# Editing a nanobody against TsaE

The target was TsaE, a tRNA threonylcarbamoyladenosine biosynthesis protein from Cytophagales.

Target sequence: MKTITCGDIEDLPKAAKEVVSFCRDLPVWIFQGEMGAGKTTLIKAIAKEFGVGDIVSSPSFSIVNEYHNDGGETFYHCDFYRIKEQDEVLEIGVDEYIYSGKYCWLEWAENIPDYLPEEFYLIRISVNENDGREMSIKKF

Starting nanobody, numbered sequentially rather than by an antibody scheme: QLQLVESGGGLVQAGGSMRLSCAASGTIRNLWMGWHRQAPGKQRELVAKILAVFTTYDDSVKGRFTISRDNTKNTVYLQMNSLKVEDTAVYYCAAKEKLQREWSYWGQGTQVTVSS

In silico complex, binder last:
Amino acid sequence: MKTITCGDIEDLPKAAKEVVSFCRDLPVWIFQGEMGAGKTTLIKAIAKEFGVGDIVSSPSFSIVNEYHNDGGETFYHCDFYRIKEQDEVLEIGVDEYIYSGKYCWLEWAENIPDYLPEEFYLIRISVNENDGREMSIKKF
Amino acid sequence: QLQLVESGGGLVQAGGSMRLSCAASGTIRNLWMGWHRQAPGKQRELVAKILAVFTTYDDSVKGRFTISRDNTKNTVYLQMNSLKVEDTAVYYCAAKEKLQREWSYWGQGTQVTVSS
């Protein structure tokens, strides 16, 4: 288990580097936190650490965003916030992303627990008393 | 054949606490584990379930009961606090595979009696 503190936006690149360093041996990373805790913001900072410049979106799949870096690596960002029944993800072929072997960053994965792999990192983000962020990382 | 054995039940006064344990004969790492209860004359109902870090509770026990697991011991726990007379039931440990609707493995049950 690893704990990272991020006091403001200027600390975010350093926090992202620490997350990448700790989590790189597994492709699936799950981000948990309350709405507005900074999950998406941290994911964007992580994408920058991998050299991602632009977001490649699929208009047919608003749940999944696809990213590329200059090295030709592909990354997935999946947000399951709007999923009401977990079987809905079969329509978007969620297994093609989660089991692809590419880095796959998941928000609201509690909405699809049966589709998660056996091994993943859990990154929990909470707001501390100084309106900063505390991140805990655990391997599953 | 996964076998489940409950322990920790008994008699407790209302407002008290009790911890149930469920020992499994094999790995529970990738299984839904759950606690169900059946009061006299009532249908068996799900109380709580857990898969990895994901938990679900019946509304009647939220904030009072906590399900947890220790995968190294293949054991699931139910910590029951602020017990009420209506919590009186036989409590069953159960397990199922992901994506299955039915619970496939059941323990024999342990009686919990809450006296006023």

Every structure and every change in binding described here came from a computational prediction, and none was measured.

## 1. K to R at position 98

Let's begin in the nanobody's CDR3 loop, with K to R at position 98. The lysine rested against the target's D114 and gave a hydrogen bond to the backbone of its L116.

Predicted binding was weaker, so the starting design remained the baseline, meaning the best design so far. Arginine kept the positive charge and the same contacts, which left the loss unexplained. Perhaps its broader tip fitted less comfortably against the target's backbone.

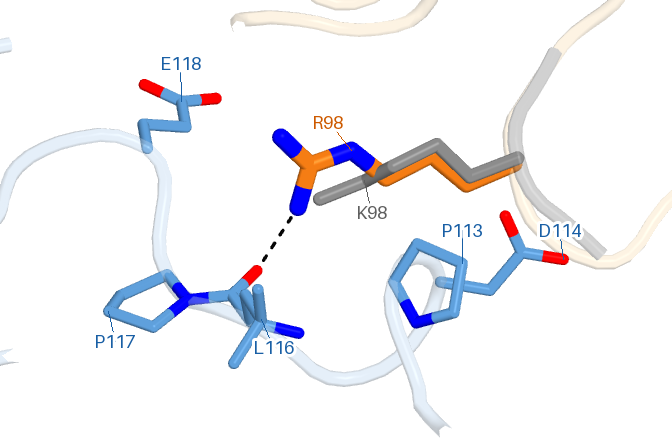
K to R at position 98, with the old side chain in gray, the new one in orange, and target residues including D114 and L116 in blue. Here and below, any dashes link polar atoms that lie close in one sampled model; only those that persist from model to model count as bonds in the text.

## 2. V to T at position 53

Over in CDR2, the edit was V to T at position 53. The valine lay against L122 and F140, hydrophobic residues on the target's strands.

This design came out far behind in the prediction and was dropped. It could not be placed reliably on the target, so there were no new contacts to read. Threonine has nearly the shape of valine, with a hydroxyl replacing a methyl, and the likely cost was bringing that polar group onto an oily surface.

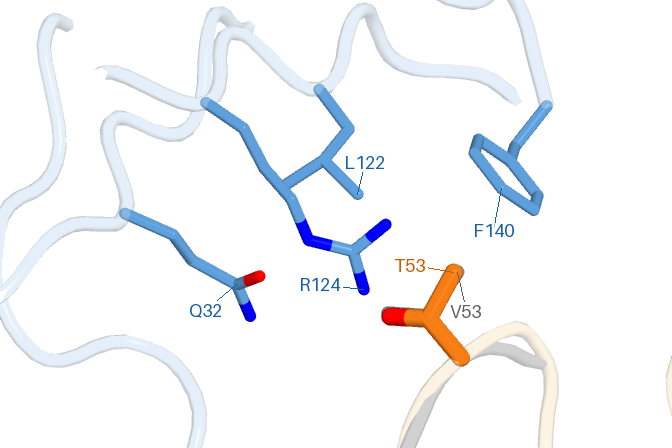
V to T at position 53, near target residues Q32, L122, R124 and F140.

## 3. F to Q at position 54

Next door came F to Q at position 54. The binder's phenylalanine ring nestled among the target's A109, E110, P113 and L116, a mostly helical stretch.

Predicted binding was much weaker, and the baseline stood. No dependable arrangement of the complex emerged. A flexible, polar glutamine probably could not replace the broad nonpolar face that the ring had offered.

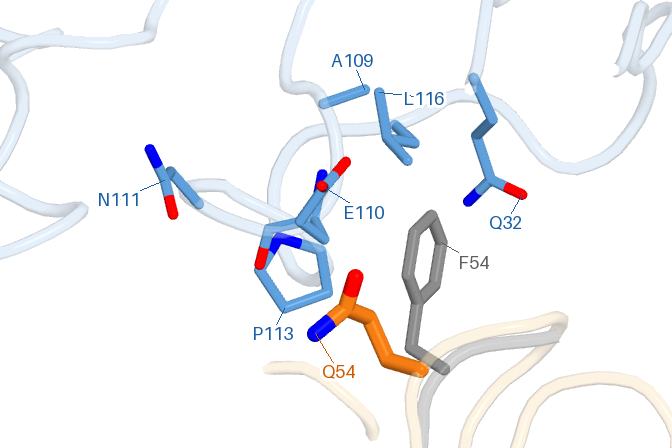
F to Q at position 54, with the variant overlaid on the earlier design's pose, near target residues A109, E110, P113 and L116.

## 4. W to H at position 32 and K to R at position 98

This step combined W to H at position 32, in CDR1, with K to R at position 98. The tryptophan covered the target's P113 and hydrogen-bonded to D114, while the lysine met D114 and the L116 backbone.

The pair finished far behind the baseline in the prediction, and neither edit was kept. Where the nanobody sat became uncertain. Recall that the arginine alone had done less harm, which cast suspicion on the smaller ring at position 32, although histidine was not tested there by itself.

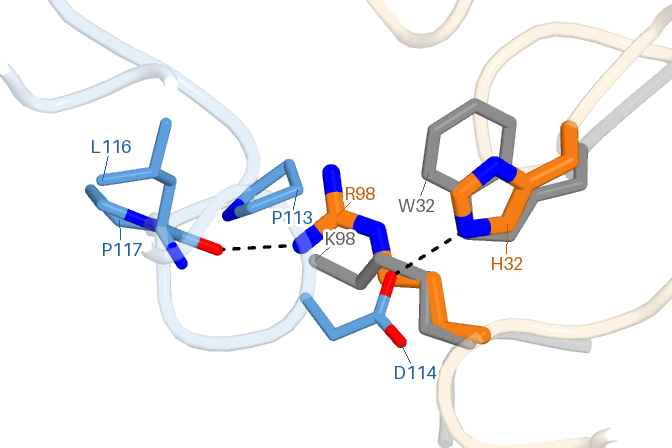
W to H at position 32 and K to R at position 98, with target residues P113, D114, L116 and P117.

## 5. N to K at position 30

Also in CDR1 was N to K at position 30. The asparagine touched E118, on a target loop, and formed a hydrogen bond with it.

The lysine design came out behind in the prediction, so asparagine stayed. Notice that lysine still touched E118 and even made a salt bridge with it, so the contacts did not account for the result. One possibility is that the charge pair did not repay the cost of shedding water and holding a long side chain still.

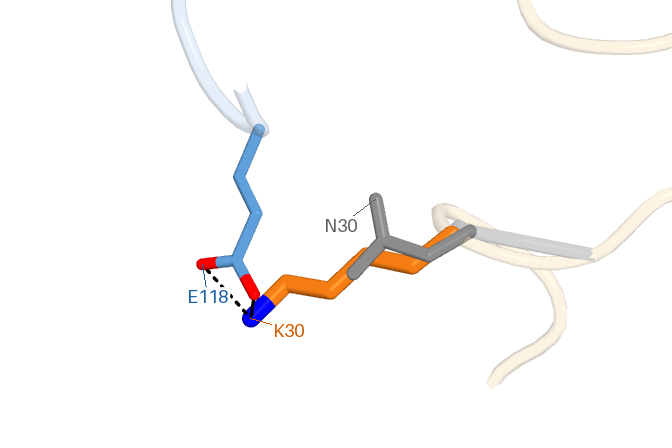
N to K at position 30, beside the target's E118.

## 6. V to P at position 53

Back in CDR2, the edit was V to P at position 53, replacing the valine that leaned on the target's L122 and F140.

Predicted binding was stronger, and this design became the baseline. Proline held on to those partners and also reached the target's F120. Elsewhere, binder F54 picked up target I30, while binder N30 lost its hydrogen bond to E118. Unlike threonine, proline kept the side chain nonpolar, and its ring may also have steadied the loop in a shape that suited this patch.

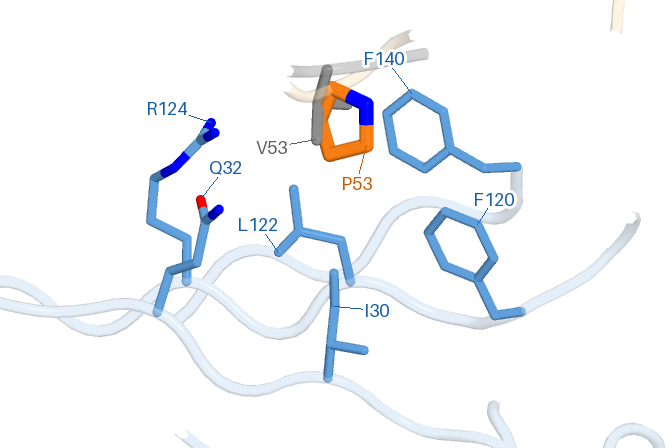
V to P at position 53, with target residues including I30, F120, L122 and F140.

## 7. N to Y at position 30 and F to L at position 54

Here N to Y at position 30 came together with F to L at position 54. In the baseline, the asparagine rested on the target's E118, and the phenylalanine contacted I30, A109, E110, P113 and L116.

The prediction put this variant far behind, and it was discarded. It gave no trustworthy picture of the complex. Leucine is hydrophobic but may have been too small, or the wrong shape, to stand in for a flat ring. The bulky tyrosine could also have been responsible, and this step could not separate them.

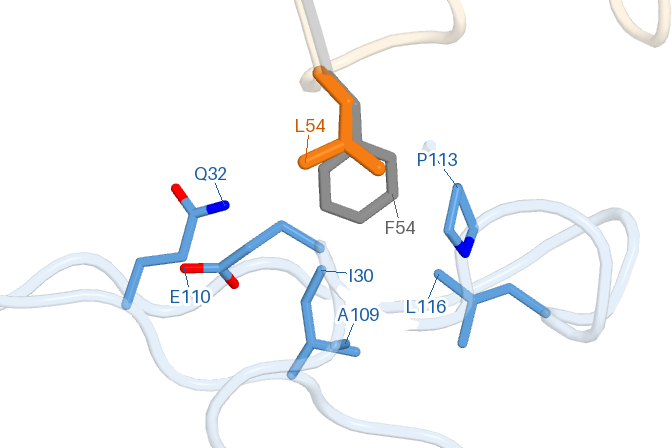
F to L at position 54, with the variant superimposed on the earlier design's pose, near target residues I30, A109, E110, P113 and L116.

## 8. F to R at position 54

Then came F to R at position 54 on its own, exchanging the same ring that lay between the target's I30 and the stretch from A109 to L116.

Predicted binding was far weaker, and phenylalanine was retained. The nanobody's placement was again unreliable. Arginine presumably brought a charge into a spot that favored nonpolar packing, and like glutamine and leucine, it lacked the aromatic ring.

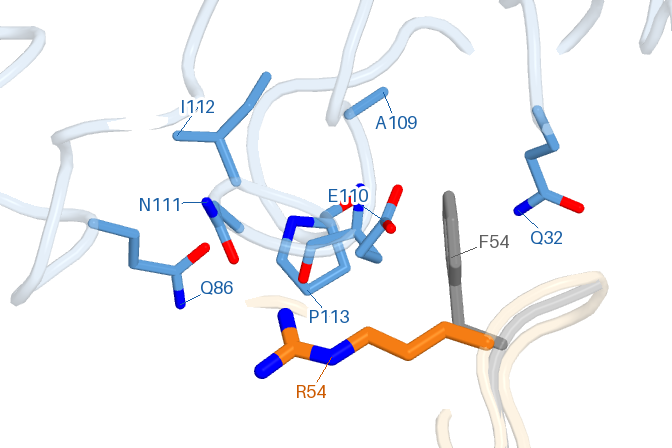
F to R at position 54, with the variant overlaid on the earlier design's pose, near target residues including A109, E110 and P113.

## 9. A to G at position 52

A little earlier in CDR2, the edit was A to G at position 52. In the current baseline, the alanine sat against the target's F140.

Glycine came out ahead in the prediction and was carried forward. It only grazed F140. Meanwhile, binder N30 recovered its hydrogen bond to E118, and binder F54 lost touch with target I30. Why would removing a methyl group help? Glycine allows backbone angles that other residues resist, so it may have let the loop settle more easily beside the binder's P53.

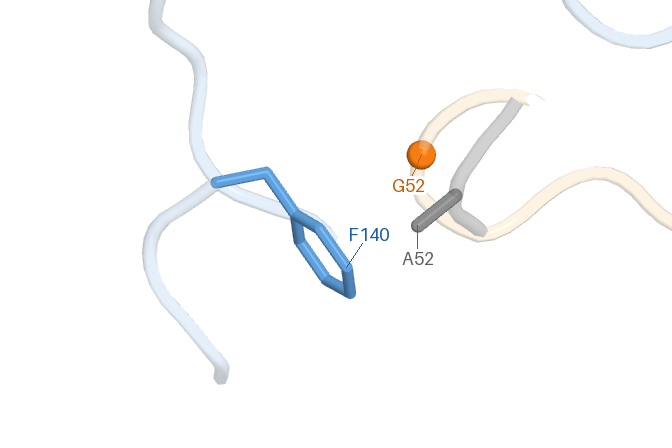
A to G at position 52, beside the target's F140.

## 10. R to N at position 29 and L to R at position 99

This step paired R to N at position 29, in CDR1, with L to R at position 99, in CDR3. By now R29 merely brushed the target's F140. L99 lay against the target's D114 and Y115, and its backbone hydrogen-bonded to D114.

Together they gave stronger predicted binding, and both entered the baseline. N29 had no lasting contact, and its neighbor N30 lost the hydrogen bond to E118. R99 preserved the backbone bond and the packing against Y115, while adding a salt bridge to target D95 and a hydrogen bond to the D114 backbone. A long, positive side chain plausibly suited this acidic area, but neither edit was tried alone, so the credit belonged to the pair.

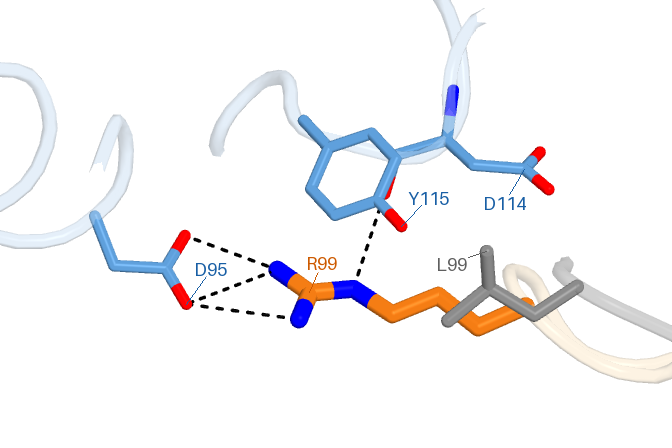
L to R at position 99, with target residues D95, D114 and Y115.

## 11. W to R at position 32 and P to V at position 53

Now consider W to R at position 32 alongside P to V at position 53. The tryptophan engaged the target's P113 and D114, and the proline covered F120, L122 and F140.

In the prediction, the combination fell far behind and was set aside. The complex was too uncertain to interpret. Valine had supported a well-defined interface in the starting design, so losing the tryptophan's ring over P113 seemed the larger problem. Still, valine now had a glycine beside it, and both edits may have contributed.

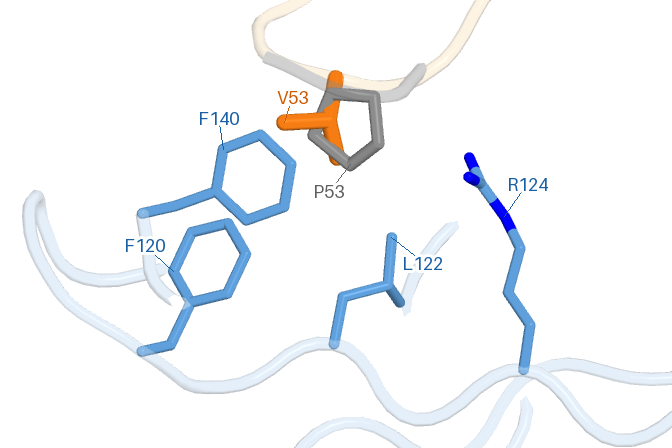
P to V at position 53, near target residues F120, L122, R124 and F140.

## 12. L to I at position 51

The next edit was L to I at position 51, in CDR2, where the leucine pressed against the target's P113.

Predicted binding was weaker, so leucine stayed. Isoleucine made only glancing contact with P113, and binder F54 lost its own contact with that proline. Moving the branch closer to the backbone apparently disturbed the shared packing there, even though size and hydrophobicity hardly changed.

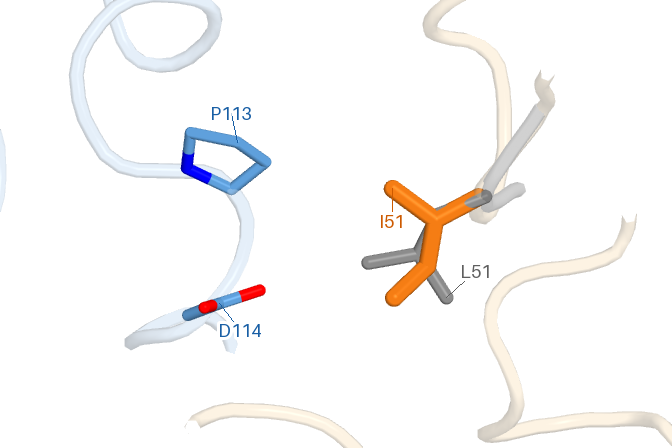
L to I at position 51, with target residues P113 and D114.

## 13. N to K at position 29

Returning to CDR1, we come to N to K at position 29. The asparagine had no regular partner on the target.

The two designs came out about level in the prediction, and the baseline was unchanged. Lysine did form a salt bridge with the target's E119. As at position 30, a new charge pair brought no gain, perhaps because water competed well for charges at the rim of the interface.

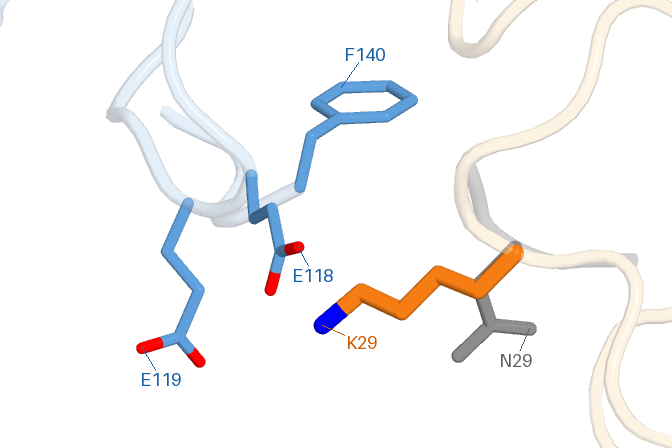
N to K at position 29, near target residues E118, E119 and F140.

## 14. G to V at position 52

In CDR2, G to V at position 52 replaced the glycine that only skimmed the target's F140.

Valine came out behind in the prediction and was not kept. It made fuller contact with F140, and binder N30 regained its hydrogen bond to E118, so the contacts alone would have suggested a gain. With glycine now preferred over both alanine and valine, backbone freedom probably mattered more here than packing.

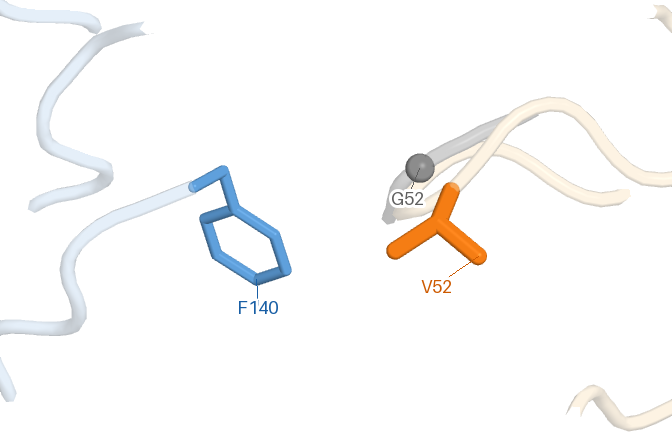
G to V at position 52, beside the target's F140.

## 15. S to A at position 104

Farther along CDR3, the edit was S to A at position 104. The serine made no consistent contact with the target.

Predicted binding was essentially unchanged, and the baseline kept its serine. Alanine found no partner either, which suggested that the hydroxyl had contributed little to the interface.

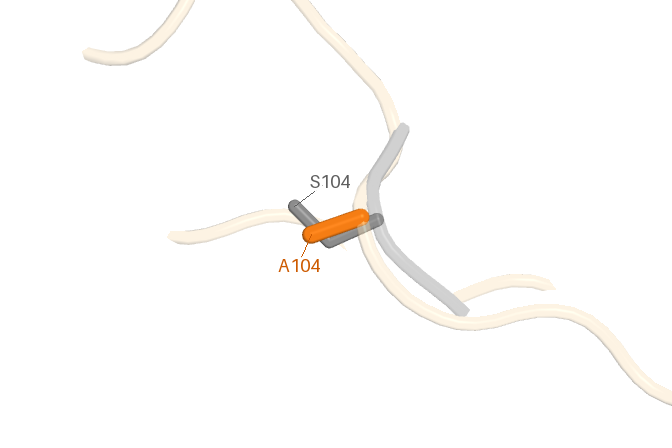
S to A at position 104, with no target residue near enough to be drawn.

## 16. W to H at position 32 and L to Y at position 51

This step joined W to H at position 32 with L to Y at position 51. Both original residues rested on the target's P113, and the tryptophan also hydrogen-bonded to D114.

Predicted binding was much weaker, and the baseline held. Histidine preserved the bond to D114 but lost the packing, while tyrosine only brushed P113, L116 and P117. Binder F54 also came away from P113, although binder K98 gained a hydrogen bond to the target's Y99. The blame could not be divided between the edits, but the likely trouble was a loss of nonpolar cover around P113 that hydrogen bonds did not make up for.

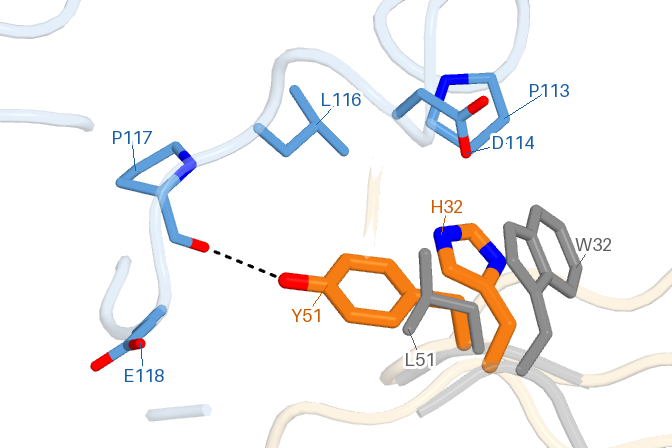
W to H at position 32 and L to Y at position 51, with target residues including P113, D114, L116 and P117.

## What the predictions favored

The best design overall was the baseline set in step 10: QLQLVESGGGLVQAGGSMRLSCAASGTINNLWMGWHRQAPGKQRELVAKILGPFTTYDDSVKGRFTISRDNTKNTVYLQMNSLKVEDTAVYYCAAKEKRQREWSYWGQGTQVTVSS

It carried R to N at position 29, A to G at position 52, V to P at position 53 and L to R at position 99. Its predicted binding was far stronger than that of the starting nanobody, and its interface was modelled with confidence.

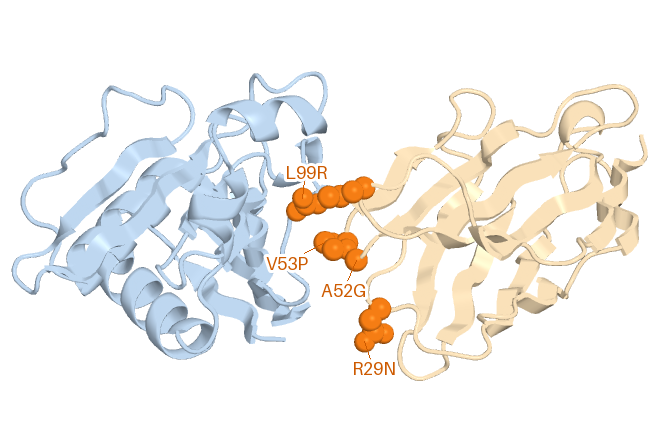
The whole final complex, with the target in pale blue, the binder in pale orange, and side chains that differ from the start as orange spheres.

So what did this target want from a binder? Above all, the predictions favored close nonpolar packing around its P113, supplied by the binder's aromatic W32 and F54 and by leucine at position 51. On the target's patch of F120, L122 and F140, they favored proline at binder position 53, preceded by glycine.

Polar contacts centered on the target's D114, which met binder W32, K98 and R99. Lysine was preferred to arginine at position 98. Arginine at position 99, reaching target D95, belonged to a favored pair of edits, while binder positions 29 and 104 tolerated the single edits tried.

The predictions argued against a polar side chain at position 53 or 54, a bulkier one at 52, and even a change of branching at 51. Every design that gave up W32 or F54 fell far behind, though W32 was only ever changed alongside another residue. Salt bridges to the target's E118 or E119 brought no predicted gain, so the favored approach was to protect the fit of the hydrophobic center before adding charges around it.